Interviewer: What surface of the target does the binder cover?

Designer: Mostly strands near the C-terminus of an SHSP domain-containing protein from Gammaproteobacteria, plus a neighboring loop, where charged and hydrophobic side chains mingle. Every structure and outcome here is computed, with no binding measurements behind it.

Interviewer: The target sequence is MAIRNPPSWMWAEACEMIDRAERMQRQFFRFGQAVHAQARWEPPVDIVAYGADMQVTVALPGVAPEHIDVRTDSGLLLIAALRPPPMQRNMTAVHRLEIPYGRFERRIALPAGHYELMEQAYVNGCLVLRLAIR

The starting antibody Fv is VH: QVQLQQSGPELVKPGVSVKISCKASGYTFTNFSLYWVKQRPGQGLEWIGWIFPLKDRTKYNEKFKGKATLTADTSSSTASMQLSSLTSEDSAVYFCARRDFDYFAYWGQGTSVTVSS VL: DIVLTQSPASLAVSLGQRATISCRASESVPPDIVPDLNWYQQKPGQPPKLLIYRASELASGIPARFSGSGSRTDFTLTINPVEADDVATYYCQQEYGTLTTFGSGTKLEIK

This is the structural model for those sequences.
């Protein structure tokens, strides 16, 4: 009898279950923090290499660019942002507020090396960074 | 429309300093690094350095350390390069340029600096 | 630091013929990285103009008679056929991290 690797559908199912669990955990922490303390969010991040450069894209919907802080430190990329509650003085009712607000924090380990931040833009609700290896 | 407008020609004596400028328009000045390039008459292009205005970070070609100083004024969207202790070797056209990710898509018109006694 | 050496330093070519310009880098980029080797055309009194990026990609608005090839340390710009408007100096340029460097330049003239 030969022991075989799990089928690819089992790996796909396991990954989906882990992702689902992570989404639930993040929602739970958000709800719990809103009850007891101000929420802190980990924004989603894409990292793509172009030659020796990295493009990092961070979902920060509704964040004013002046409230975004980006730092590089010892192979880490540190992102902090603040989105105030989306209250307008002429608002008459709230029917639903699901887009995260409050503090956003993300620490990203960059691939081998030390990087210099060369470009920082905010486009279509995303922070877009270009990082060059030193 | 991205545009880099450089200051006019400079005729200066040896031993003094000169400051040339590059005014950016058509994009958010602080968001992109701006590069400086030297070209002597009949010679090739030499990278001098870059400045990232958002973080006030700079990098210099070793050949130009002590010769060139890069600064940026975010309120006027203007980058500047100061060249110190001028000699005839500093007579050149100087360009500012901005990348479109991995190539220099935007160039200033160039600033001629002539050092003569 | 990467040094880019172009050859020849000057080139005279008849109209309608092929011009070939070489650029050699002192160091290679890692083999799993797309080369960041660019080519520029510069006419007297003008800033450089992009022709080719990433070794072989034709820039917008550039005629198909310009082409680039090469990898690692050896790169080539080809102009075929050469036209009168191509009289200029050509530069290769490479980015690696926070450093950028330009090739020594190749002047193209018509015989």
């Amino acid at each position: 009898m030969a022991i075989r690797n799990p089928p690819s559908w089992m790996w796909a199912e396991a990954c989906e279950m882990i992702d689902r669990a992570e989404r639930m955990q993040r929602q739970f922490f958000r709800f719990g923090q809103a009850v007891h303390a101000q929420a802190r969010w980990e924004p989603p991040v894409d990292i793509v290499a172009y030659g020796a450069d990295m493009q990092v894209t961070v979902a920060l919907p509704g964040v004013a660019p002046e409230h975004i802080d980006v730092r590089t430190d010892s192979g880490l990329l540190l992102i902090a942002a603040l989105r105030p509650p989306p209250m307008q003085r002429n608002m008459t009712a709230v029917h639903r507020l699901e887009i995260p607000y409050g503090r956003f924090e993300r620490r990203i380990a960059l691939p081998a090396g030390h990087y210099e931040l060369m470009e920082q833009a905010y486009v279509n609700g995303c922070l877009v960074l270009r990082l060059a290896i030193r | 429309q991205v545009q880099l407008q450089q200051s006019g020609p400079e005729l200066v004596k040896p031993g003094v300093s000169v400051k040339i400028s590059c005014k950016a328009s058509g994009y958010t000045f602080t968001n992109f690094s701006l590069y400086w390039v030297k070209q002597r008459p009949g010679q090739g292009l030499e990278w001098i350095g870059w400045i990232f205005p958002l973080k006030d970070r700079t990098k210099y070609n070793e050949k130009f350390k002590g010769k060139a100083t890069l600064t940026a004024d975010t309120s006027s969207s203007t980058a500047s390069m100061q060249l110190s202790s001028l000699t005839s070797e500093d007579s050149a056209v100087y360009f500012c340029a901005r990348r479109d990710f991995d190539y220099f898509a935007y160039w200033g018109q160039g600033t001629s600096v002539t050092v003569s006694s | 630091d990467i040094v880019l050496t172009q050859s020849p330093a000057s080139l005279a070519v008849s109209l309608g013929q092929r011009a070939t310009i070489s650029c050699r880098a002192s160091e290679s980029v890692p083999p799993d990285i797309v080369p960041d080797l660019n080519w520029y055309q510069q006419k007297p009194g003008q800033p450089p103009k992009l022709l080719i990026y990433r070794a072989s990609e034709l820039a917008s608005g550039i005629p198909a008679r310009f082409s680039g090839s090469g990898s690692r340390t050896d790169f080539t710009l080809t102009i075929n056929p050469v036209e009168a408007d191509d009289v200029a100096t050509y530069y290769c340029q490479q980015e690696y991290g926070t450093l950028t460097t330009f090739g020594s330049g190749t002047k193209l003239e018509i015989k």

How are residues labelled?

Designer: Sequentially along each chain, without an antibody numbering scheme. Binder residues carry HC or LC, for heavy or light chain; the rest are the target's.

Interviewer: How does F to L at HC position 101, in CDR-H3, fare?

Designer: It is strongly disfavored by the calculation. HC F101 only grazes Q55, E119 and R130, yet leucine leaves no reliable pose. Such light contact hardly explains that; perhaps the ring supports the loop's shape.

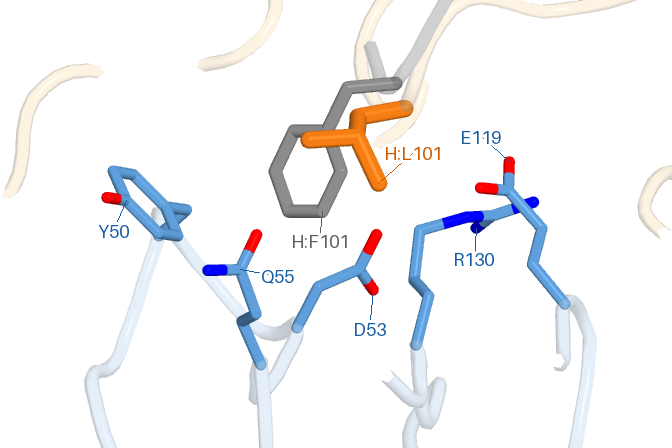
HC F to L at 101 overlaid on the earlier pose, old side chain gray and new orange, with target Y50, D53, Q55, E119 and R130 in blue. The close-ups each come from a single predicted structure, whose polar contacts are dashed; a bond that most other predictions lack is treated as absent in the text.

Interviewer: And that swap with D to E at LC position 36 and Y to R at LC position 96?

Designer: Again strongly disfavored, with no dependable pose. LC D36 was brushing target Y50, G51 and A52, and LC Y96 rested on A52. The leucine does this alone, so the light-chain swaps cannot be judged.

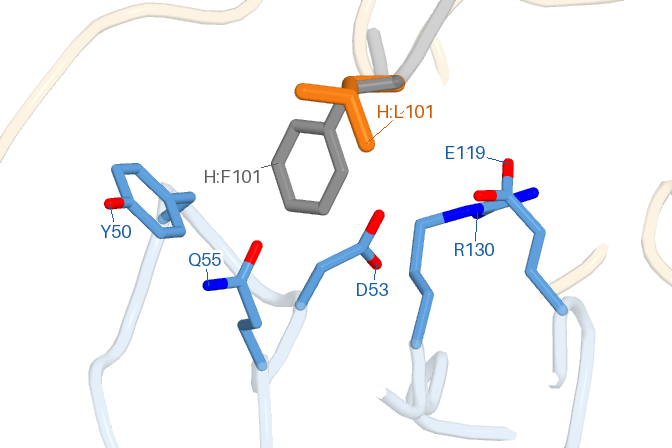
HC F to L at 101 overlaid near target D53, Q55, E119 and R130.

Interviewer: What about HC swaps N to Y at 31, W to K at 50 and R to E at 57?

Designer: The calculation strongly disfavors them and cannot place the binder with confidence. HC N31 hydrogen-bonded to Q120, HC W50 lay against E116 and M118, and HC R57 formed a salt bridge with E116. Glutamate could repel E116, but no swap is isolated.

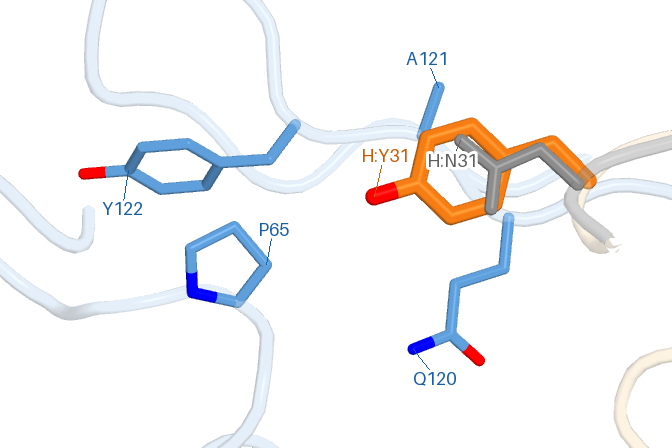
HC N to Y at 31 overlaid near target P65, Q120, A121 and Y122.

Interviewer: What does F to S at HC position 101 do?

Designer: It is heavily disfavored, and the pose is uncertain. Neither a small polar residue nor leucine substitutes for the ring beside E119 and R130, suggesting that its size or flatness matters.

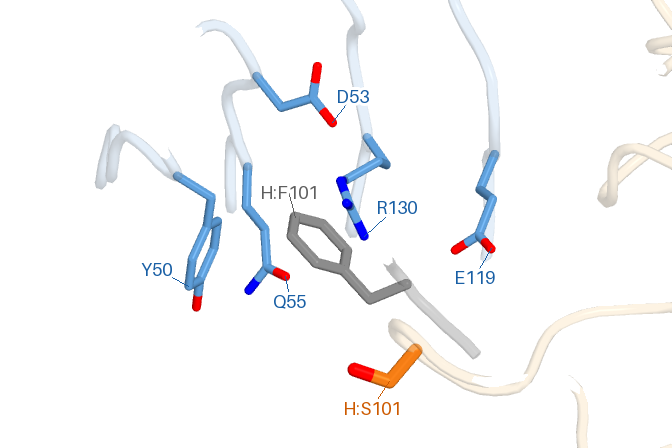
HC F to S at 101 near target D53, Q55, E119 and R130.

Interviewer: And V to E at LC position 34, in CDR-L1?

Designer: The calculation favors it, making this the best design so far. Either side chain just skims G51, and LC T98 loses its contact with A132, so the contacts don't explain the gain.

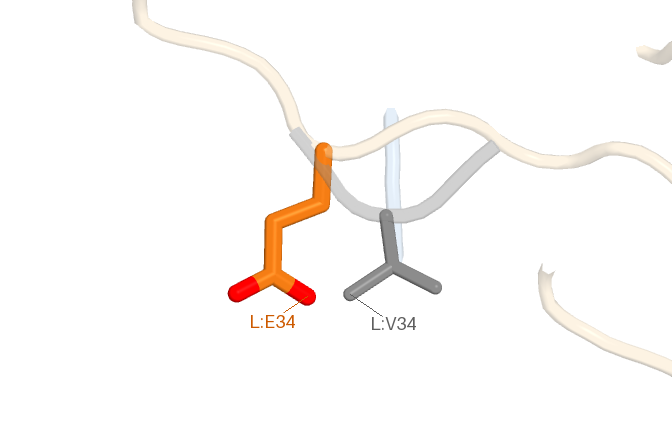
LC V to E at 34, with no target residue close enough to draw.

Interviewer: Onto that go HC swaps N to Y at 31, Y to E at 35 and W to I at 50. The result?

Designer: Strongly disfavored, without a trustworthy pose. HC N31 held Q120, HC Y35 lightly touched M118, and HC W50 covered E116 and M118. Removing both rings near that methionine may be costly, though the tyrosine at HC 31 could also be responsible.

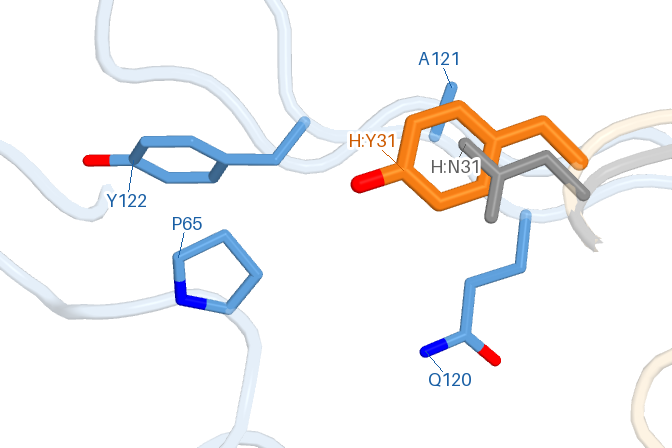
HC N to Y at 31 overlaid near target Q120, A121 and Y122.

Interviewer: What of HC swaps S to T at 33, F to N at 52 and L to R at 54?

Designer: This design is favored by the calculation, and all three carry forward. HC T33 keeps serine's backbone pairing with M118 and adds packing there, plausibly through its extra methyl. HC F52 lay across L117, M118 and E119; asparagine instead hydrogen-bonds to E116 and the L117 backbone. HC L54 leaned on Q120, whereas arginine hydrogen-bonds to it and lies against L117.

Elsewhere, HC Y35 gains a bond to R130, while HC K55 lets go of V70 and L117. Polar groups seem to suit this strand, but the credit is shared.

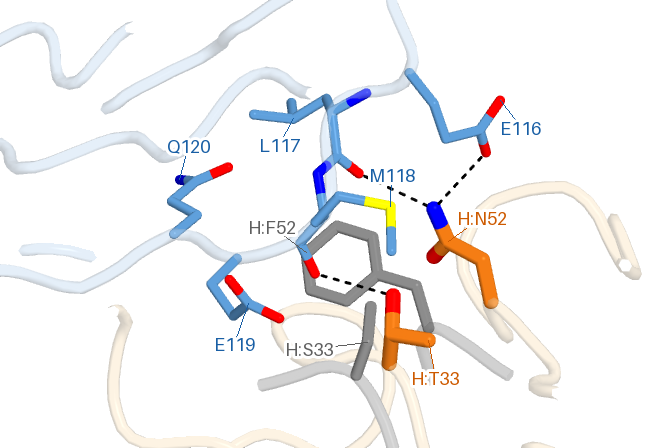
HC F to N at 52 and S to T at 33 with target E116 through Q120.

Interviewer: Next, N to D at HC position 52 with D to Y at LC position 36?

Designer: The pair is strongly disfavored, and no convincing pose emerges. Aspartate cannot donate the side-chain hydrogen bonds that HC N52 offers E116 and the L117 backbone, and it brings like charges together. The LC swap removes an acid near D53, which sounds helpful, but adds bulk. Either might be the cause.

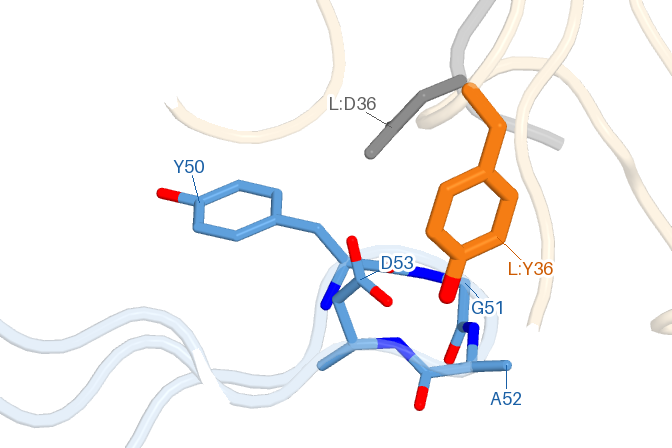
LC D to Y at 36 overlaid near target Y50, G51, A52 and D53.

Interviewer: How about W to Y at HC position 50 with T to V at LC position 98?

Designer: Favored by the calculation, this becomes the best design so far. HC Y50 preserves tryptophan's packing on E116 and M118 and adds hydrogen bonds to E116 and R134. LC V98, in CDR-L3, keeps the backbone pairing with I133 and contact with A132 and R134, and also reaches M118. Trading a hydroxyl for a methyl probably suits that hydrophobic neighbor.

HC K55 now bonds to T72 and HC T58 to R134, although the HC R57 salt bridge with E116 and the HC Y35 bond to R130 disappear.

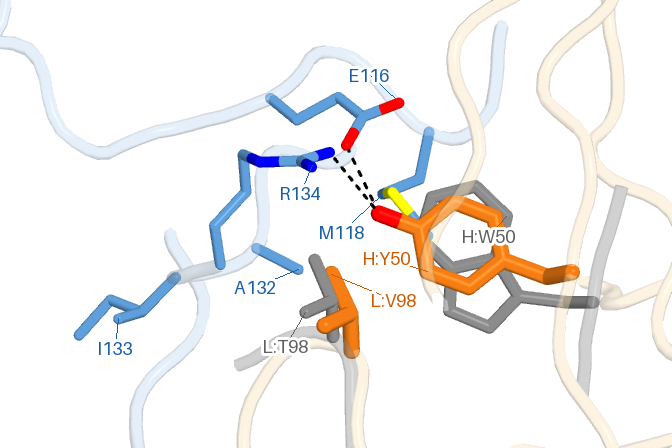
LC T to V at 98 and HC W to Y at 50 with target E116, M118, A132, I133 and R134.

Interviewer: Suppose N goes back to F at HC position 52, and V to T at LC position 98?

Designer: The calculation disfavors that. HC F52 regains packing along L117 to E119 but lacks asparagine's hydrogen bonds. LC T98 still pairs with I133 and touches M118, but shifts from A132 and R134 toward E116. HC Y50 also loses its bond to R134, so a looser hold on the target's end may contribute.

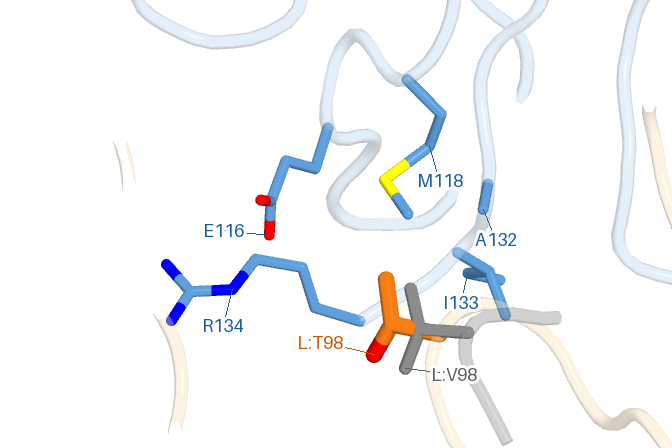
LC V to T at 98 with target E116, M118, A132 and R134.

Interviewer: And those two swaps plus N to D at HC position 31?

Designer: Also disfavored against the best design so far. HC D31 keeps the backbone bond and packing at Q120 and touches A121, but the same losses recur around HC 52 and LC 98.

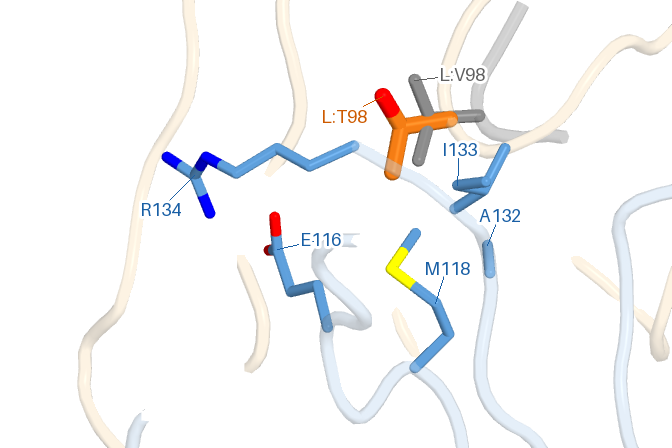
LC V to T at 98 beside target M118, A132, I133 and R134.

Interviewer: What about just N to D at HC position 31 and V to T at LC position 98?

Designer: That is strongly disfavored. With no reliable pose, the hold of these positions on Q120 and on A132 to R134 is in doubt. The contacts don't explain why the pair does better alongside HC F52.

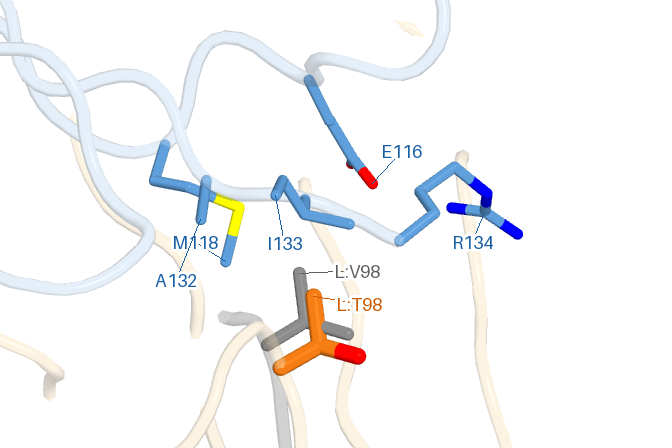
LC V to T at 98 overlaid near target M118, A132, I133 and R134.

Interviewer: What happens with T to N at HC position 33 and I to H at LC position 33?

Designer: The calculation strongly disfavors it and leaves the placement unresolved. HC T33 fitted against M118, and LC I33 against G51. Both replacements are more polar and unbranched at the beta carbon, so either could spoil a close fit.

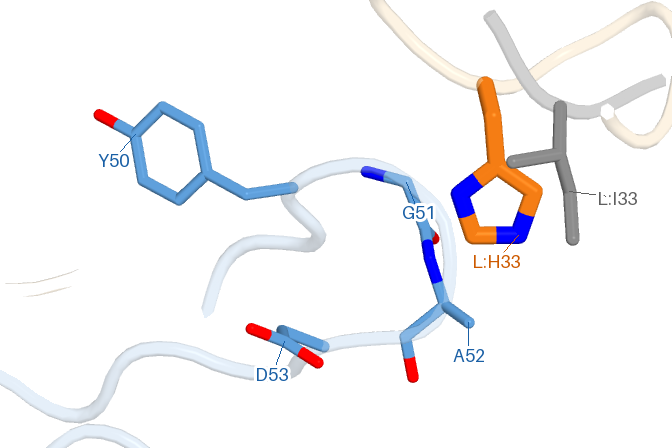
LC I to H at 33 overlaid near target Y50, G51, A52 and D53.

Interviewer: And HC swaps N to D at 31, Y to W at 50 and D to T at 102?

Designer: Heavily disfavored, with no credible pose. HC N31 sat on Q120, HC Y50 bridged E116 and R134, and HC D102 formed a salt bridge with R130. Aspartate at HC 31 and tryptophan at HC 50 each allow a pose in other designs, so the lost acid is a suspect, though unproven.

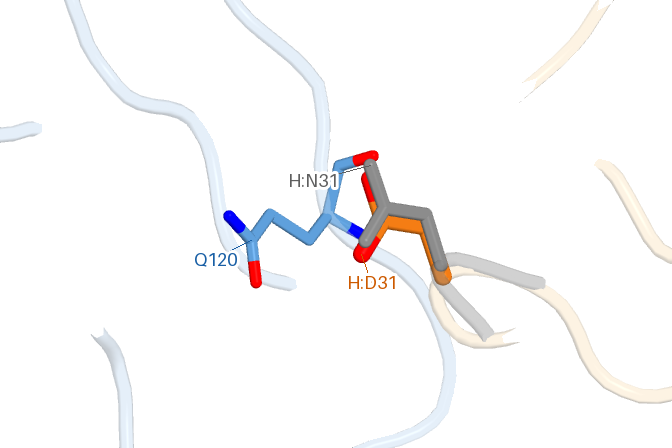
HC N to D at 31 overlaid near target Q120.

Interviewer: Which design is best overall?

Designer: The one adding HC T33, Y50, N52 and R54 and LC E34 and V98. The calculation strongly favors it over the start and is confident of its interface.

Its sequence is VH: QVQLQQSGPELVKPGVSVKISCKASGYTFTNFTLYWVKQRPGQGLEWIGYINPRKDRTKYNEKFKGKATLTADTSSSTASMQLSSLTSEDSAVYFCARRDFDYFAYWGQGTSVTVSS VL: DIVLTQSPASLAVSLGQRATISCRASESVPPDIEPDLNWYQQKPGQPPKLLIYRASELASGIPARFSGSGSRTDFTLTINPVEADDVATYYCQQEYGVLTTFGSGTKLEIK

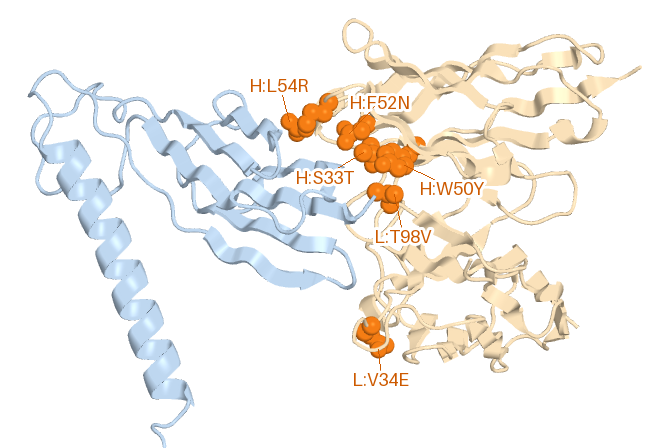
The final complex, target pale blue and binder pale orange, with side chains that differ from the start as orange spheres.

Interviewer: So what does this target want from a binder?

Designer: The predictions favor backbone pairing from HC 31 to Q120, HC 33 to M118 and LC 98 to I133. Around M118 they favor compact branched side chains, HC T33 and LC V98, with an aromatic ring at HC 50. Polar partners come from HC Y50 for E116 and R134, HC N52 for E116 and the L117 backbone, and HC R54 for Q120. In CDR-H3, HC R99 pairs with D53 and E119, HC D102 with R130, and HC F101 packs on E119, A121, V128 and R130. Glutamate is favored at LC 34, for unclear reasons.

The clearest thing to avoid is shrinking HC F101. On weaker evidence from combined swaps, the predictions also discourage acids facing E116, losing the ring at HC 50 and removing the acid opposite R130.